# Substitutions in a minibinder designed against XdhC

The target is the xanthine dehydrogenase accessory protein XdhC from Verrucomicrobiales, possibly a single domain of it. The binding site spans helices, strands and a glycine-rich loop, and faces two helices of a 90-residue minibinder.

Target sequence: MNPWQEITRCMEIGTELVVVTVAAARGSVPGETGAKMLVSREGLLSGTVGGGRIEARALEEAGQLLDSSEATRLHCWNLQQDIGMTCGGEMTLLFERIAAKPPWHIAIFGAGHIVQALVPVLASLSCQIDVVDTRRDWLQRLPSSANITTHHLATFEAGASLLNECSFVLSITKGHGSDVPVLREVLTLFPGIPFLGVIGSASKRAALLRDLREAGINESLLEKITCPLGLPIGDNDPHEIAISVAAQLLERRDRR

Starting binder sequence: GAGRRARRARRARAAYDIRLYTRIFRRLVAYHTNRFAKDLANIYRYGKANGWSDEEILEEYEEEYKAYLFIMRLVYRGYVFLVREARRRA

All structures and binding outcomes described here are computed, not measured.

Binder helix 1 runs from target R9 and E12, past the loop around G47–G51, to T86. Binder helix 2 covers target R53–E60, the E42–L45 segment and I13. Each variant is made from, and compared with, the best design so far, called the template.

## 1. R35→P

R35→P is predicted to be roughly binding-neutral. In helix 1, binder R35 rests against target P30 and G51. Proline keeps no lasting contact, and binder Y31 also loses its packing and hydrogen bond with target G50. These loop contacts therefore appear to contribute little. The template is unchanged.

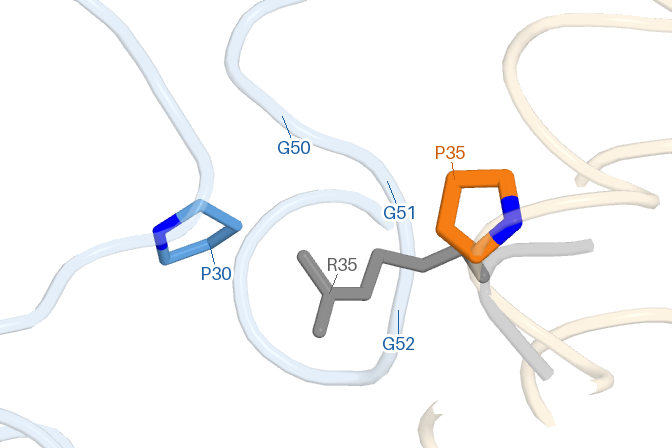
R35→P beside target P30 and G50–G52, with the old side chain in gray, the new one in orange and target residues in blue. These views use one predicted model apiece and draw its polar contacts as dashes; the discussion ignores those that don't recur across predictions.

## 2. E60→Q

With E60→Q, the binder is predicted to underperform the template by a wide margin. Binder E60, in helix 2, forms a salt bridge and a backbone hydrogen bond with target R53 and touches T86. The variant cannot be placed reliably on the target. Glutamine is similar in size but uncharged, so weaker attraction to R53 may be responsible, at least in this sequence background. The template stays.

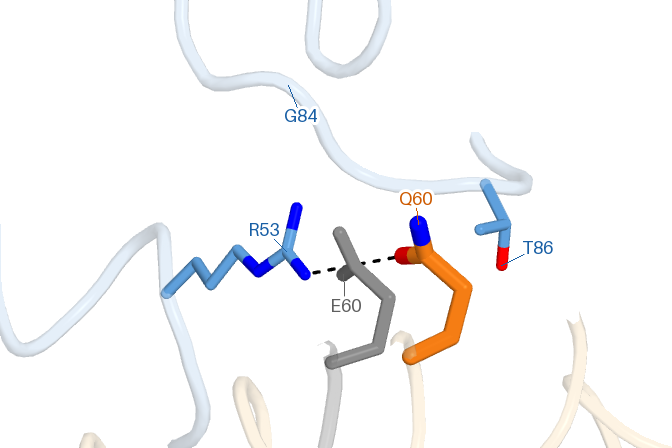
E60→Q with target R53, G84 and T86.

## 3. I71→R

I71→R, within binder helix 2, strongly disfavors predicted binding. The isoleucine nestles among target G51, G52, E55, A56 and L59, whereas the arginine variant has no well-defined binding mode. A long, charged side chain is probably hard to bury in this snug space. I71 is retained.

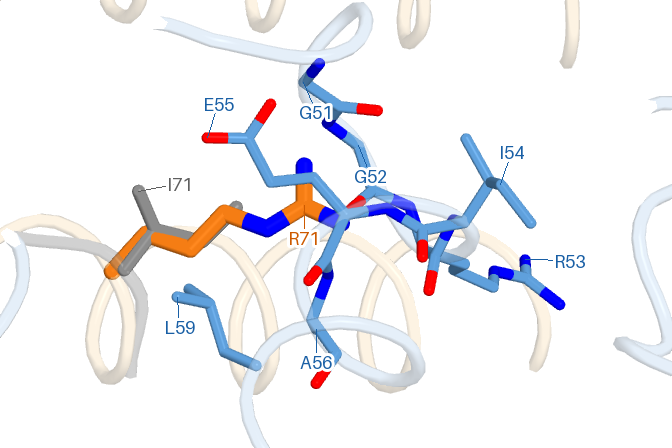
I71→R laid onto the template's pose, among target G51–A56 and L59.

## 4. G78→L/E85→Y/R88→Y

If the binder acquires G78→L/E85→Y/R88→Y in helix 2, the complex is expected to be much less stable. In the template, binder G78 grazes target E42–L45, E85 lies against target I13, and R88 has no persistent partner. No dependable complex emerges for the variant. Leucine may crowd the target strand where glycine allows a close approach, but the substitutions are not tested separately. None is kept.

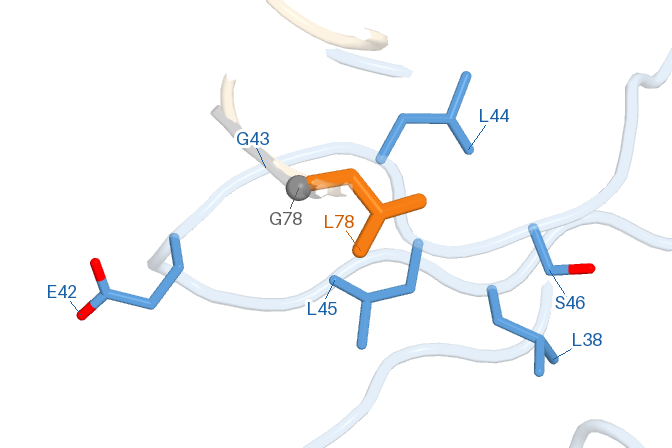
G78→L laid onto the template's pose, near target L38 and E42–S46.

## 5. Y16→W

Y16→W is a large loss for predicted binding. Binder Y16, in helix 1, only brushes target R9, and tryptophan finds no stable contact. The binder shifts, and its R13 loses the salt bridge to target E12. The larger ring may fit the original arrangement poorly, although so light a contact does not explain the size of the loss. Y16 is retained.

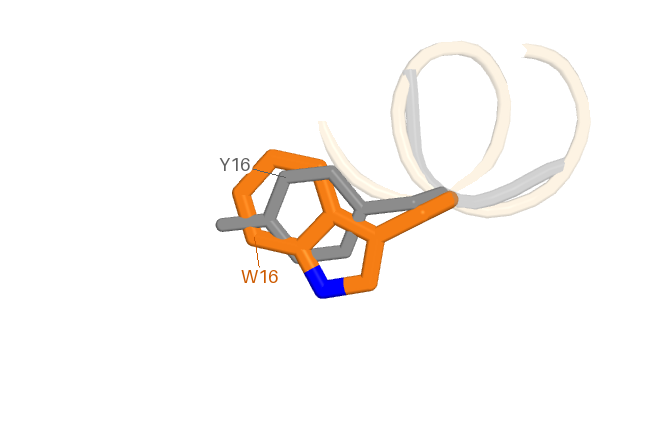
Y16→W, with the template binder laid onto the variant's pose.

## 6. E64→D/F70→M/E85→Q

The binder carrying E64→D/F70→M/E85→Q falls far short of the template in computed binding. All of these helix 2 positions touch the target: E64 pairs with target R53, F70 covers target A56, L59 and E60, and E85 meets target I13. The variant's placement is uncertain. The shorter aspartate may reach R53 less well, but its effect cannot be separated from the others. The set is discarded.

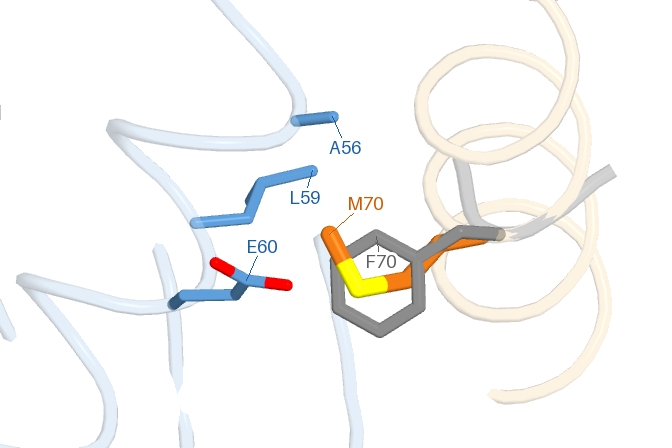
F70→M laid onto the template's pose, with target A56, L59 and E60.

## 7. L28→M

L28→M, in binder helix 1, is predicted to favor binding. Leucine lies against target G47, whereas methionine contacts L44 and S46 on the adjoining strand. Its flexible, unbranched chain plausibly reaches a better hydrophobic partner in target L44, which binder V75 also touches. This variant becomes the template.

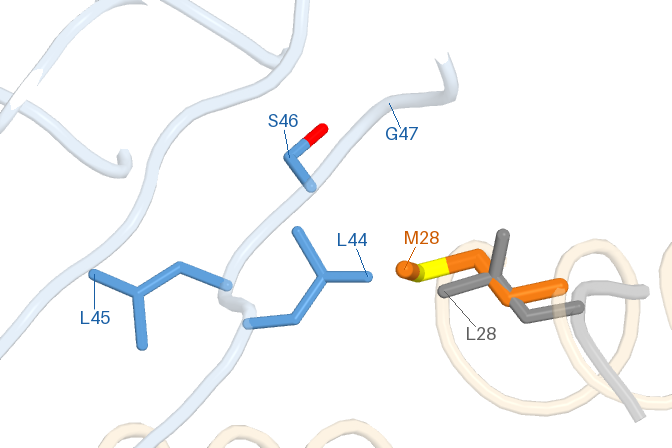
L28→M with target L44, L45, S46 and G47.

## 8. Y46→L/E60→R/L82→F

With Y46→L/E60→R/L82→F, the modelled complex is far less stable. In the template, Y46 of helix 1 touches target T86, while in helix 2, E60 pairs with target R53 and L82 sits against target I13 and L45. None of the replacements holds a contact. The binder moves, and its Y16 and L20 leave target R9, while its I24 leaves target E6. Repulsion between the new arginine and target R53 is a plausible cause, though not an isolated one. The template stays.

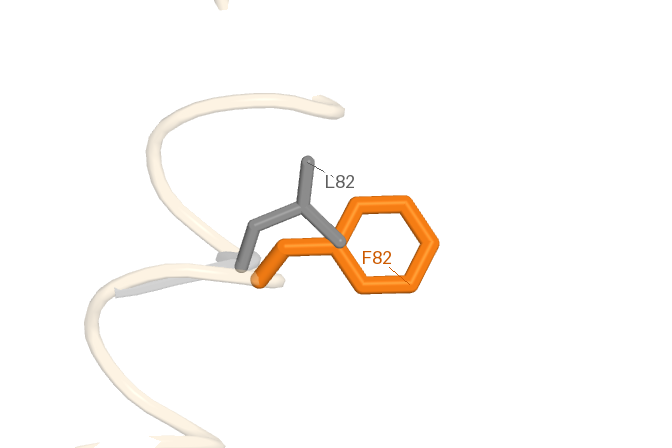
L82→F, with the template binder laid onto the variant's pose.

## 9. E60→Q/L74→M/R89→Q

E60→Q/L74→M/R89→Q, all in helix 2, is a predicted gain for binding. Binder Q60 keeps the backbone hydrogen bond with target R53 and replaces the salt bridge with a hydrogen bond. Binder M74, like the leucine, contacts target G43 and L59 and bonds backbone to backbone with L44. Binder Q89 gives up the arginine's hydrogen bond to the backbone of target E12. In helix 1, Y21 replaces Y16 against target R9, and I24 loses target E6 and S46.

These contacts do not readily explain the gain, and no single substitution can be credited. E60→Q alone is very unfavorable in variant 2, so its effect appears to depend on the surrounding sequence, which now includes M28, M74 and Q89. This variant becomes the template.

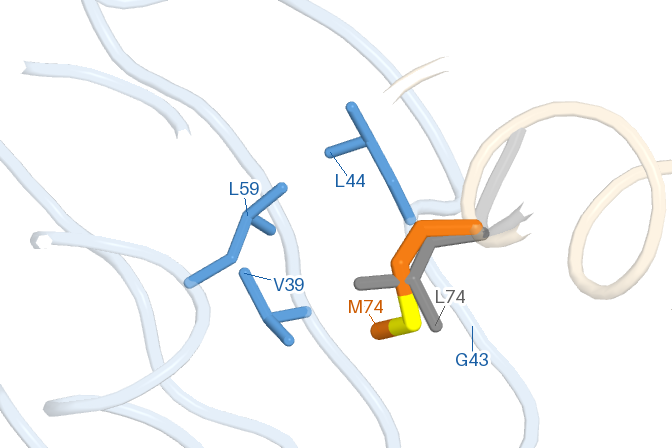
L74→M with target V39, G43, L44 and L59.

## 10. N42→H

With N42→H, the binder is predicted to perform much like the template. In helix 1, asparagine scarcely reaches target T86, while histidine forms a hydrogen bond with it. The new bond may do little more than replace bonds to water. The substitution is not adopted.

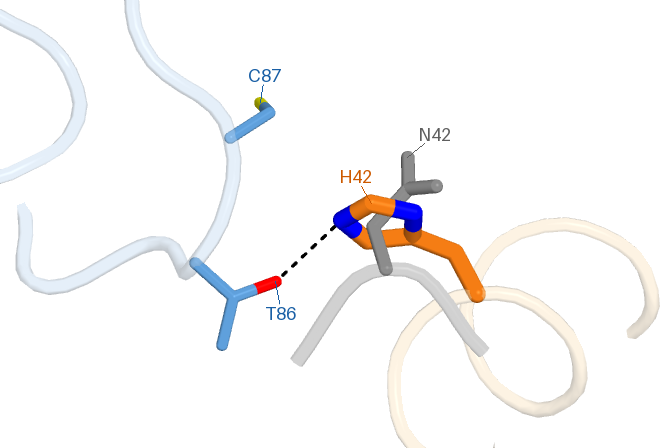
N42→H with target T86 and C87.

## 11. H32→N/F70→K/L82→I

H32→N/F70→K/L82→I has an essentially neutral influence on computed binding. In helix 1, N32 loses the histidine's hydrogen bond to target E55. In helix 2, K70 still touches target A56 but trades the ring's packing on target L59 and E60 for a salt bridge with that glutamate. Binder I82 keeps target L45 and adds C10 and I13. Binder Y21 moves from target R9 to C10, and I24 regains target E6 and S46. Gains and losses may cancel, and the template is unchanged.

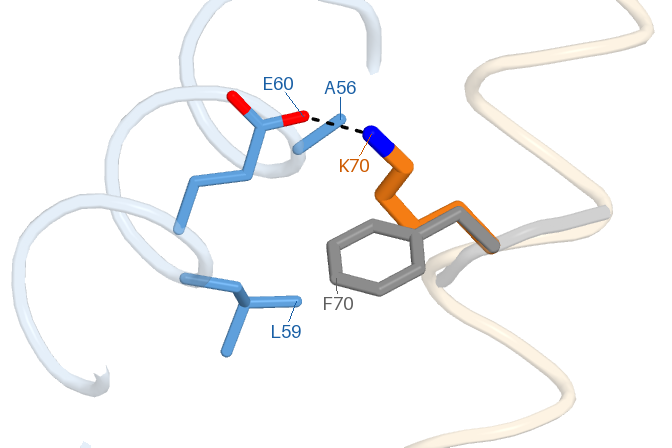
F70→K with target A56, L59 and E60.

## 12. Y31→E/H32→R/L69→A

If the binder acquires Y31→E/H32→R/L69→A, the complex is expected to be about as stable as before. In helix 1, E31 loses the tyrosine's hold on target G50 and only grazes T48. Binder R32 forms a salt bridge with target E55 and hydrogen bonds with T48 and the G47 backbone, which may compensate. Position 69 of helix 2 has no lasting contact in either form. Binder Y16 replaces Y21 at target R9, while binder I24 touches target E6 and binder R27 forms a salt bridge with it. The set is not carried forward.

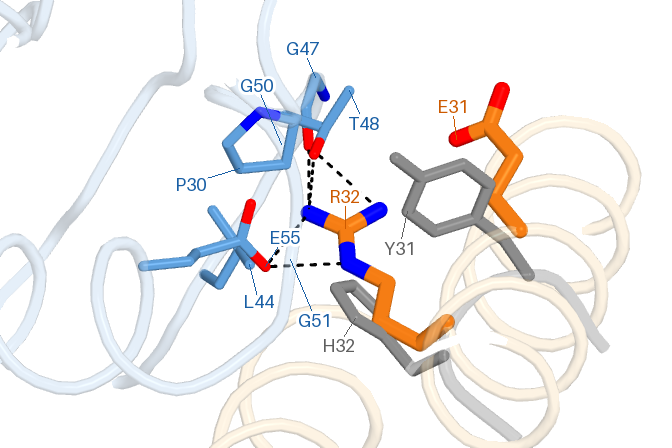
Y31→E and H32→R near target G47, T48, G50 and E55.

## 13. R35→V

R35→V is approximately binding-neutral in the prediction. Valine in helix 1 keeps the contact with target G51 but not P30, and binder V75 loses its contact with target L44. Together with the proline variant, this suggests that position 35 needs neither length nor charge. The template stays.

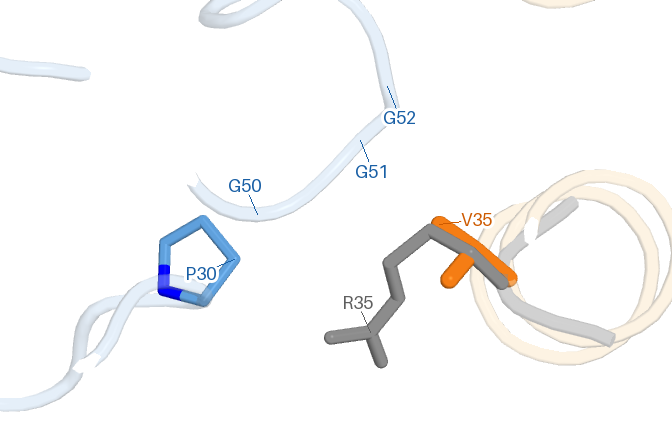
R35→V with target P30 and G50–G52.

## 14. D17→Y

The binder with D17→Y roughly matches the template in predicted binding. D17, in helix 1, forms a salt bridge with target R9 in the starting design but has no persistent contact in the template. Tyrosine lies against R9 and hydrogen-bonds to it, which apparently adds little at this end of the interface. D17 is retained.

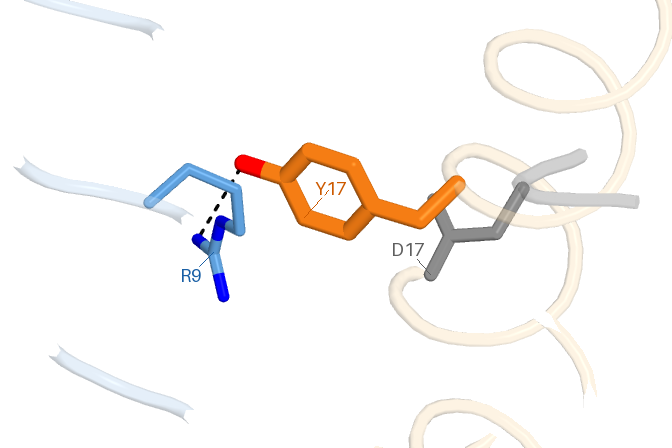
D17→Y with target R9.

## The final design and the target's preferences

The best design is variant 9, which carries L28→M/E60→Q/L74→M/R89→Q. Its predicted binding is far better than that of the starting design, and its interface is modelled with confidence.

Final binder sequence: GAGRRARRARRARAAYDIRLYTRIFRRMVAYHTNRFAKDLANIYRYGKANGWSDEEILEQYEEEYKAYLFIMRMVYRGYVFLVREARRQA

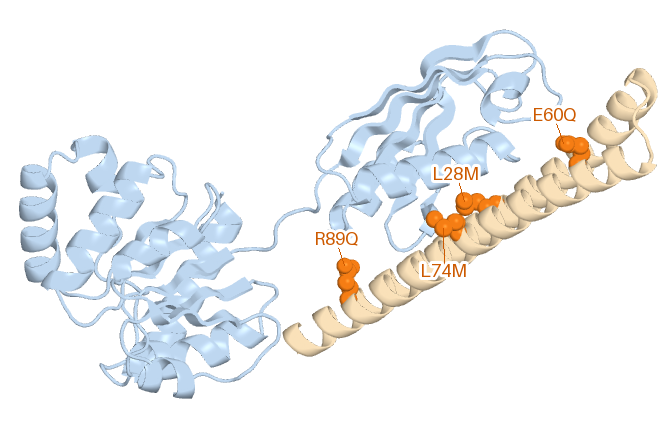
The final complex, with the target in pale blue, the binder in pale orange and the side chains that differ from the start as orange spheres.

The predictions favor a hydrophobic center over target L44, A56 and L59, supplied by binder M28, I71, M74 and V75. Methionine at 28 is the only improvement shown by a single substitution, while M74 is supported as part of a set. Target R53 is best met by acidic or neutral hydrogen-bonding side chains, here binder E64 and Q60, although glutamine is favorable only alongside the other adopted substitutions. Binder R77 and F81 extend the interface over target E42 but are untested.

The predictions disfavor arginine at binder position 71 and tryptophan at 16. Bulk at 78, a shorter acid at 64 and a positive charge at 60 are also suspect, on the evidence of combined substitutions only. Binder positions 17, 35 and 42 tolerate the replacements tried, as do 31, 32, 70 and 82 in certain combinations. Added hydrogen bonds to target R9 or T86 bring no clear predicted benefit.